# Side-chain replacements in an antibody Fv directed at S-adenosylmethionine decarboxylase

A protein surface that mixes charged and nonpolar groups poses a problem of compensation: each polar group that a binder strips of water needs a new partner, and each side chain must fit the space available. Here that surface belongs to the S-adenosylmethionine decarboxylase proenzyme of a Bdellovibrionales bacterium, and the binder is an antibody Fv. All structures and binding effects come from computation, not experiment.

Target sequence: MNLDPDMSPESEEFEHLLGLHTIVEYIGAEREVIAHASALEPILLEAVRVCGATYIDHRVNQFVPYGASGVVLIAESHISFHSWPEHCYMAMDLFTCNLSMDASGAVQYVADRIGAERFESRVLKRGF

Starting Fv: VH: EVQLQQSGAELVKPGASVKLSCTASGFSLAFAFMHWVKQRPEQGLEWIGRIYPAIGVIKYDPKFQGKATITADTSSNSAYLQLSSLTSEDTAVYYCSRTGAGRILPYWGQGTLVTVSA VL: DIQMTQSPSSLSASLGGKVTITCKASQDIDNRLAWYQHKPGKGPRLLIHYASELHPGIPSRFSGSGSGRDYSFSISNLEPEDIATYYCLQRYDGYTFGGGTKLEIK

Structure prediction before any mutation:
Amino acid sequence: MNLDPDMSPESEEFEHLLGLHTIVEYIGAEREVIAHASALEPILLEAVRVCGATYIDHRVNQFVPYGASGVVLIAESHISFHSWPEHCYMAMDLFTCNLSMDASGAVQYVADRIGAERFESRVLKRGF
Amino acid sequence: EVQLQQSGAELVKPGASVKLSCTASGFSLAFAFMHWVKQRPEQGLEWIGRIYPAIGVIKYDPKFQGKATITADTSSNSAYLQLSSLTSEDTAVYYCSRTGAGRILPYWGQGTLVTVSA
Amino acid sequence: DIQMTQSPSSLSASLGGKVTITCKASQDIDNRLAWYQHKPGKGPRLLIHYASELHPGIPSRFSGSGSGRDYSFSISNLEPEDIATYYCLQRYDGYTFGGGTKLEIK
Repeated sequence: MNLDPDMSPESEEFEHLLGLHTIVEYIGAEREVIAHASALEPILLEAVRVCGATYIDHRVNQFVPYGASGVVLIAESHISFHSWPEHCYMAMDLFTCNLSMDASGAVQYVADRIGAERFESRVLKRGF
Repeated sequence: EVQLQQSGAELVKPGASVKLSCTASGFSLAFAFMHWVKQRPEQGLEWIGRIYPAIGVIKYDPKFQGKATITADTSSNSAYLQLSSLTSEDTAVYYCSRTGAGRILPYWGQGTLVTVSA
Repeated sequence: DIQMTQSPSSLSASLGGKVTITCKASQDIDNRLAWYQHKPGKGPRLLIHYASELHPGIPSRFSGSGSGRDYSFSISNLEPEDIATYYCLQRYDGYTFGGGTKLEIK
């Protein structure tokens, strides 16, 4: 998918649209929050409930000296993240096969809880 | 429906201590920065400090170091401000607040008046 | 250690008019500035964040501008409910309020 800055994602055509993949850049996040898996884990688990997804399982890893990454498995696919406290930044993605799911509330919820100054998000259509 | 409910007004004598409470509803305060702000008559608003309860990170404005103690109890979903060695300078309305996105303070309690009677 | 100098300390204006309040920071705060309305008996109400962005639900007659160290806040089409004290708040390093501006409407 090679779009110039002004192109709309709607120019893509799929015979089978199977998923929506929300890609989020959290910018200016509170270092003290995103440094610790113990803070991020419950935030991401609650994001599952906020978007109405069905939780299955998760794995979260604490990096040394700071930072975390993880995956939450949901019936609709996954949420994953990776934080860089040294840059006050967290990457997150939410993939869903439920085309009616609204990820925007979960994206906003996470921004609020990690104290991000702003976020940028894109939605990628998945299929063939 | 974020709400912050603060404890009632206090009338206290100089030299005493007081502990104010702020109970959250609509969110778990364990995973939020909770702030305290002082508003004296005719002197405006002053930031006291903040706590992130889940990881126990607390920061105070230097002017309140030794005067204020901020704590939280996640089981009651409440934050607390204790003020020690009260003087007339401590007579004020004290607000609790929660950080939102962008490190702003969009959520505020109704305030608690503390009157130190000299 | 960021100091915020807010001017003026008080204002009196007519209904339907316009007022402007300023805050000057002791250093560049890169638009990390908010404006609050405060009425007795209530917690402060967030109006503007990031220097110029309206908080959801705030009328567009409130506006903010500025950059670096110098910031302005304006209210147009003044209404009786705008009687309040207004504060700027920097959140670049720690949290520092301006001294406040009491607004009265004749």

HC and LC mark the binder's heavy and light chains, each numbered sequentially rather than by an antibody convention. A script chooses the replacements, and each variant is built from and compared with the best design so far, called the reference.

## CDR-H2 and CDR-H3

After R to H at HC position 50 and A to K at HC position 101, the binder is predicted to bind more loosely. The first replacement removes a positive charge from CDR-H2, and the second adds one to CDR-H3. Neither this variant nor the starting Fv can be placed reliably on the target, so contacts offer no explanation.

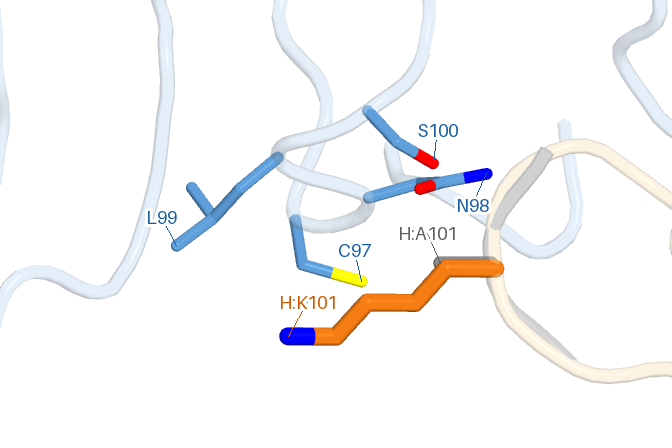
A to K at HC position 101 near target C97, N98, L99 and S100, with the earlier binder overlaid on the new pose (old side chain gray, new orange, target residues blue). The close-ups each come from a single predicted structure, whose polar contacts are dashed; the discussion ignores those that don't recur across predictions.

Relative to the reference, R to V at HC position 103 is predicted to disfavor complex formation. A long cationic side chain in CDR-H3 becomes short and nonpolar, but the binding geometry is uncertain with either. The starting Fv remains the reference.

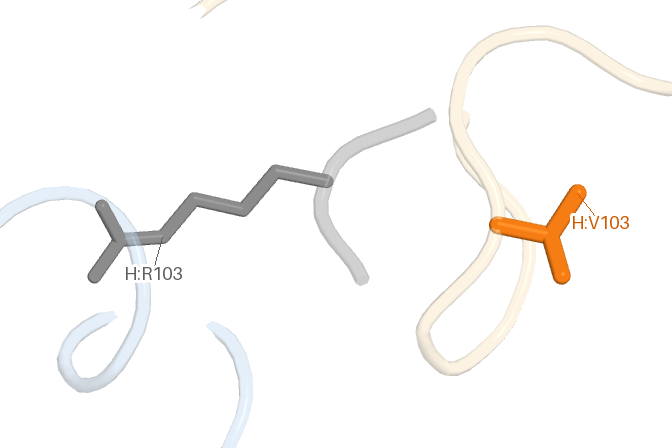
R to V at HC position 103, with the earlier binder overlaid on the new pose and no target residue near enough to draw.

Predicted affinity for the variant with L to F at HC position 105 rises sharply. The complex now has a defined pose, yet HC F105 makes no lasting contact with the target. The ring may act indirectly, perhaps by steadying CDR-H3. This variant becomes the reference.

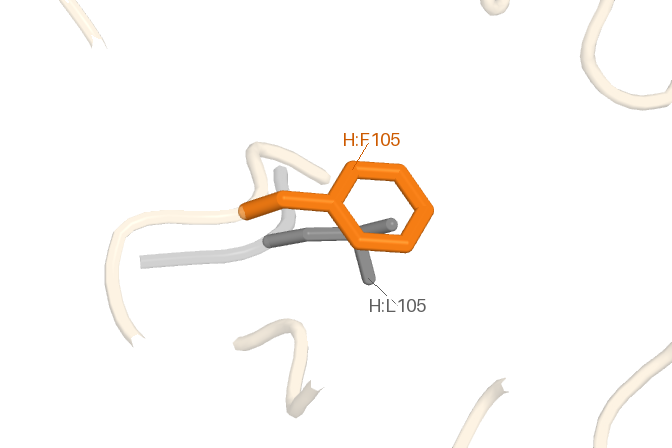
L to F at HC position 105, with no target residue within drawing range.

Together, G to N at HC position 56 and R to W at HC position 98 strengthen the modelled association. HC position 56, in CDR-H2, has no persistent target contact before or after. In CDR-H3, HC R98 lies near the like charge of target R113, whereas HC W98 rests against target D112. HC G102 also gains a main-chain hydrogen bond with target E117. Relief of repulsion is a plausible cause, although neither replacement is tested alone. Both are carried forward.

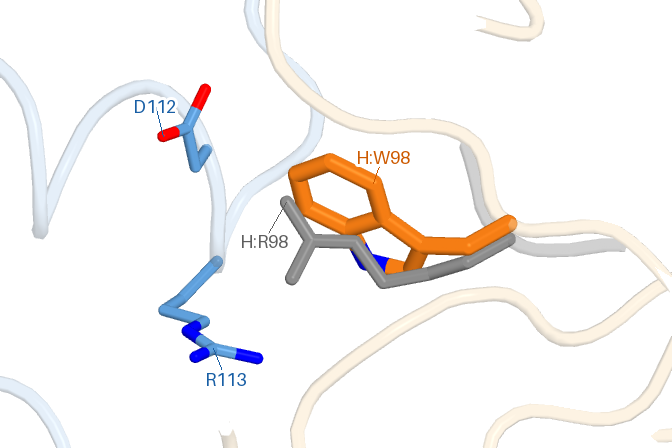
R to W at HC position 98, beside target D112 and R113.

## HC position 33 and the CDR-H3 backbone

The variant with F to D at HC position 33 is predicted to be far looser than the reference. HC F33, in CDR-H1, lies against target E30 and V33, and with aspartate the pose becomes uncertain. Loss of the ring's packing is the likely cost, possibly compounded by placing a carboxylate near target E30.

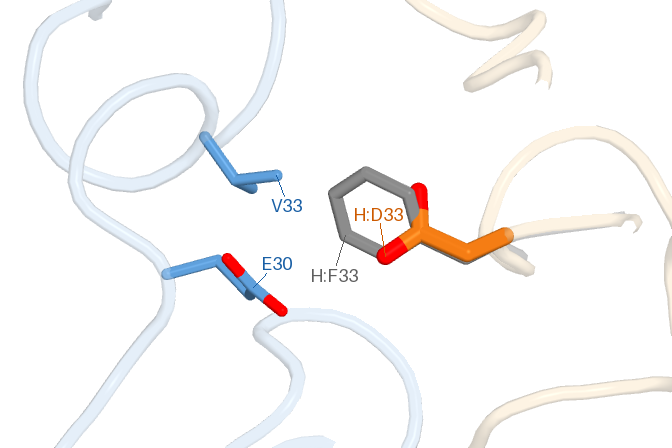
F to D at HC position 33, overlaid on the reference pose near target E30 and V33.

After A to P at HC position 101, the binder is expected to bind much more loosely. HC A101 contacts target A111 and D112, and its backbone hydrogen-bonds to the latter. The variant has no dependable pose. Proline lacks an amide hydrogen and restricts backbone angles, so it may disrupt both that bond and the loop's shape.

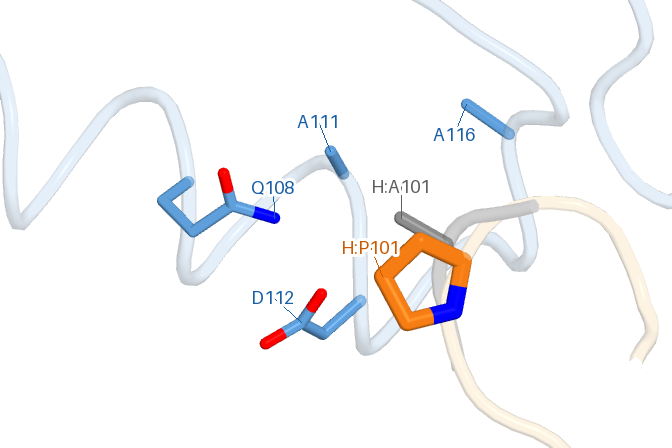
A to P at HC position 101, with target Q108, A111, D112 and A116.

In the model, F to R at HC position 33 seems to strongly disfavor complex formation. Arginine could in principle pair with target E30, but no well-defined complex emerges. Since either charge fares poorly here, the ring's contact with target E30 and V33 probably matters more than charge pairing.

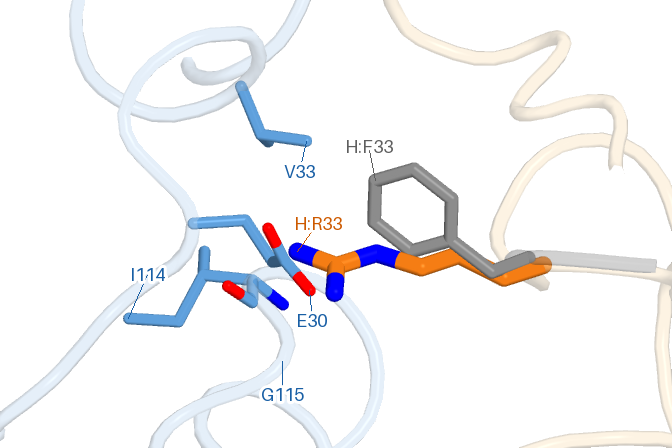
F to R at HC position 33, overlaid on the reference pose near target E30, V33, I114 and G115.

Predicted affinity for the variant with G to T at HC position 102 falls steeply. HC G102 makes backbone-to-backbone hydrogen bonds with target A116 and E117. Threonine keeps the bond to A116 but not to E117, and HC V57 loses its contact with target E32. A β-branched residue may resist the conformation that glycine allows, shifting the neighboring loop as well.

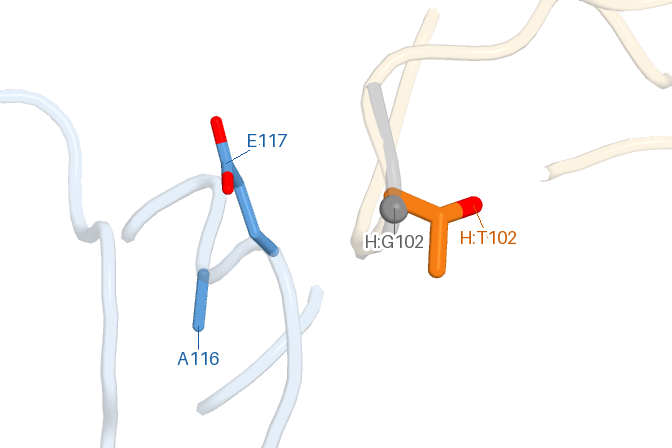
G to T at HC position 102, beside target A116 and E117.

Relative to the reference, F to V at HC position 33 greatly weakens the computed association. The packing against target E30 and V33 gives way to an unresolved pose even though valine is nonpolar. Taken with aspartate and arginine, this suggests that the position needs the reach and flat face of the ring. The reference keeps HC F33, A101 and G102.

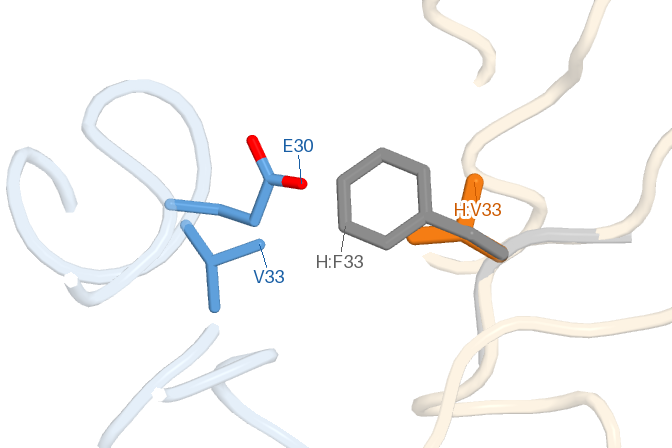
F to V at HC position 33, overlaid on the reference pose beside target E30 and V33.

## Contacts around target D112 and R113

The variant with S to K at HC position 28 and Y to M at HC position 52 is predicted to be much looser than the reference. In CDR-H1, the backbone of HC S28 hydrogen-bonds to target R113. In CDR-H2, HC Y52 sits against target V33 and hydrogen-bonds to the backbone of target R113. The variant cannot be positioned with confidence. Methionine lacks the ring and hydroxyl, and lysine may repel target R113, but the two effects cannot be separated.

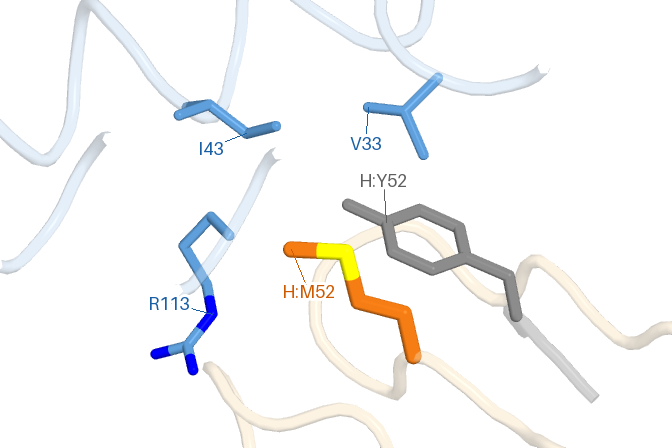
Y to M at HC position 52, with target V33, I43 and R113.

After F to I at HC position 31 and G to A at HC position 100, the binder is expected to bind far more loosely. HC F31, in CDR-H1, covers target P42, I43 and R113 and hydrogen-bonds to that arginine through its backbone. HC G100, in CDR-H3, only grazes target D112, G115 and A116. The variant's placement is uncertain, which could reflect the missing ring, crowding by the added methyl group, or both.

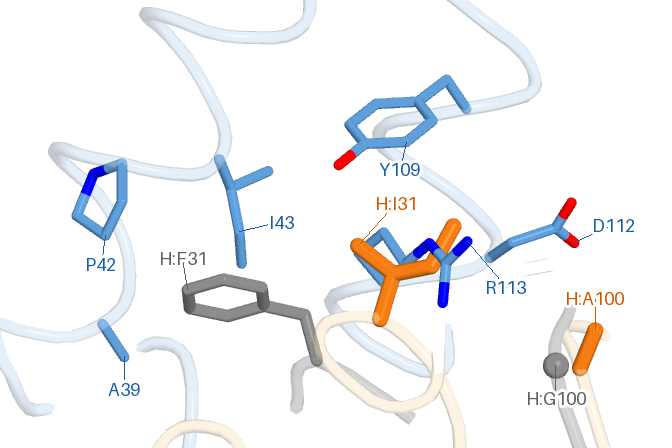
F to I at HC position 31 and G to A at HC position 100, overlaid on the reference pose near target P42, I43, D112 and R113.

Relative to the reference, F to K at HC position 31 is predicted to strongly disfavor complex formation. No reliable pose remains. Lysine is probably a poor substitute for a ring on target P42 and I43, and it would bring positive charge toward target R113.

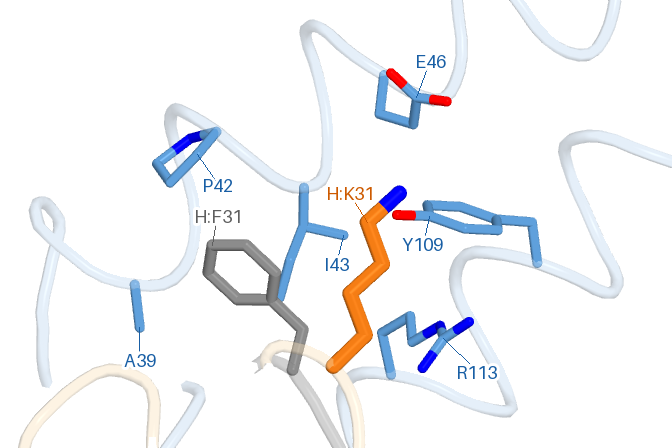
F to K at HC position 31, overlaid on the reference pose near target P42, I43, E46 and R113.

Predicted affinity for the variant with Y to S at HC position 52 drops sharply. The binding mode is again undefined. Serine keeps a hydroxyl but is probably too short to reach the backbone of target R113 or to cover target V33. The reference stays unchanged.

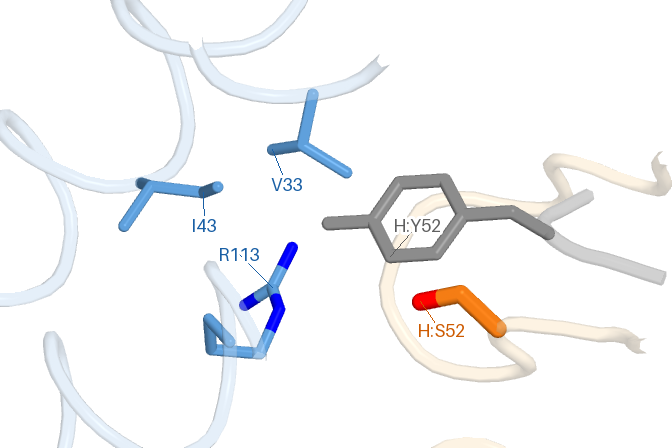
Y to S at HC position 52, with target V33, I43 and R113.

Replacing A with L at HC position 32 strengthens the modelled association. In CDR-H1, alanine only brushes target R113, whereas leucine packs against both target D112 and R113. The backbones of HC S28 and F31 lose their hydrogen bonds to target R113, and HC W98 no longer rests on target D112. The added packing apparently outweighs these losses, and this variant becomes the reference.

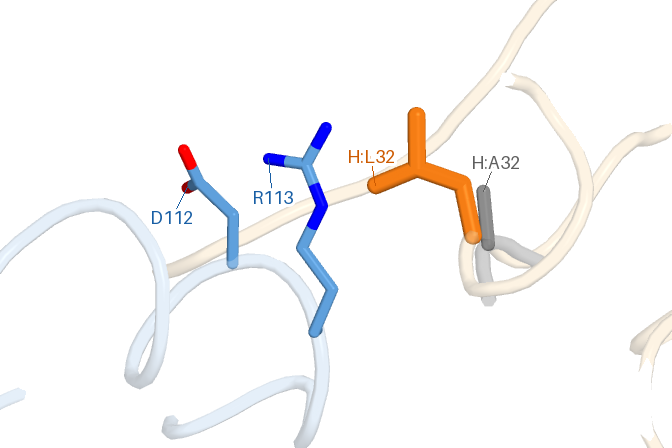
A to L at HC position 32, beside target D112 and R113.

The variant with G to R at HC position 100 is predicted to be far looser than the reference. Where glycine makes only glancing contact, arginine lies against target D112 and forms a salt bridge with it. However, HC R103 loses its packing against target E30. The added bulk may displace CDR-H3 at a cost that the new ion pair does not repay, and the replacement is not kept.

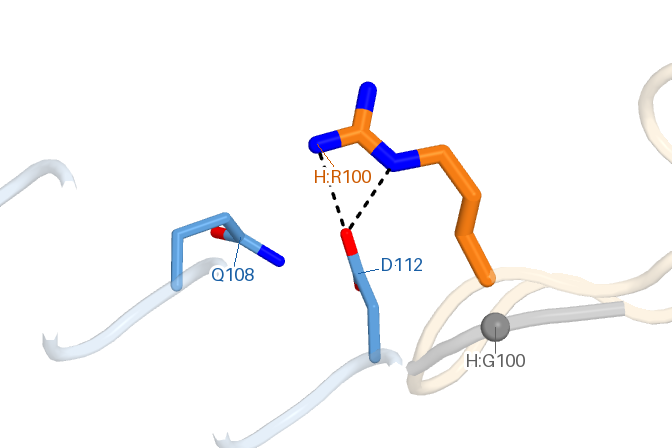
G to R at HC position 100, with target Q108 and D112.

## The whole interface

The best design carries A to L at position 32, G to N at position 56, R to W at position 98 and L to F at position 105, all in HC. It is predicted to bind far better than the starting Fv, and its interface is modelled with confidence.

Final Fv: VH: EVQLQQSGAELVKPGASVKLSCTASGFSLAFLFMHWVKQRPEQGLEWIGRIYPAINVIKYDPKFQGKATITADTSSNSAYLQLSSLTSEDTAVYYCSWTGAGRIFPYWGQGTLVTVSA VL: DIQMTQSPSSLSASLGGKVTITCKASQDIDNRLAWYQHKPGKGPRLLIHYASELHPGIPSRFSGSGSGRDYSFSISNLEPEDIATYYCLQRYDGYTFGGGTKLEIK

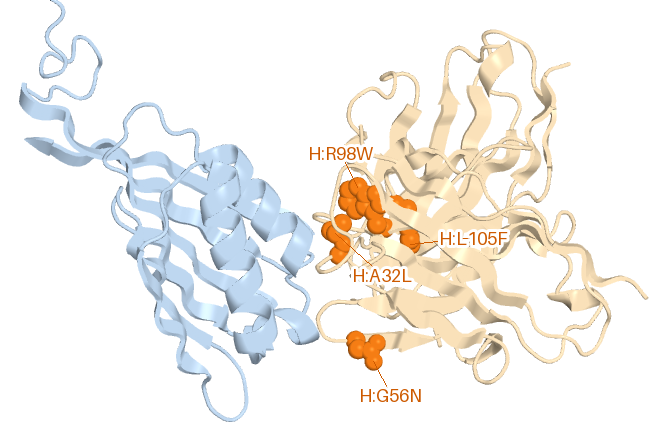
The final complex, with the target pale blue, the binder pale orange and side chains that differ from the start as orange spheres.

The predictions favor aromatic and aliphatic side chains on the target's helices. HC F31 covers target P42, I43 and R113, HC L32 meets target D112 and R113, and HC F33 lies on target E30 and V33. HC Y52 adds a ring on target V33 and a hydrogen bond to the backbone of target R113, while HC V57 contacts target E32.

They also favor arginines around target E30 and E117. HC R50 forms a salt bridge with the former, and LC R32 and LC R91 with the latter, although no variant tests the LC residues. HC R103 bridges both and hydrogen-bonds to the backbones of target G28 and G115. Just before it, small residues are preferred: HC G100, A101 and G102 appear to let the loop's backbone approach target D112, A116 and E117.

Aromatic residues at HC positions 98 and 105 accompany the predicted gains without steady target contacts in the final complex. The predictions argue against removing the rings at HC positions 31, 33 and 52, against bulk or proline at HC positions 100 to 102 and, more tentatively, against positive charge beside target R113.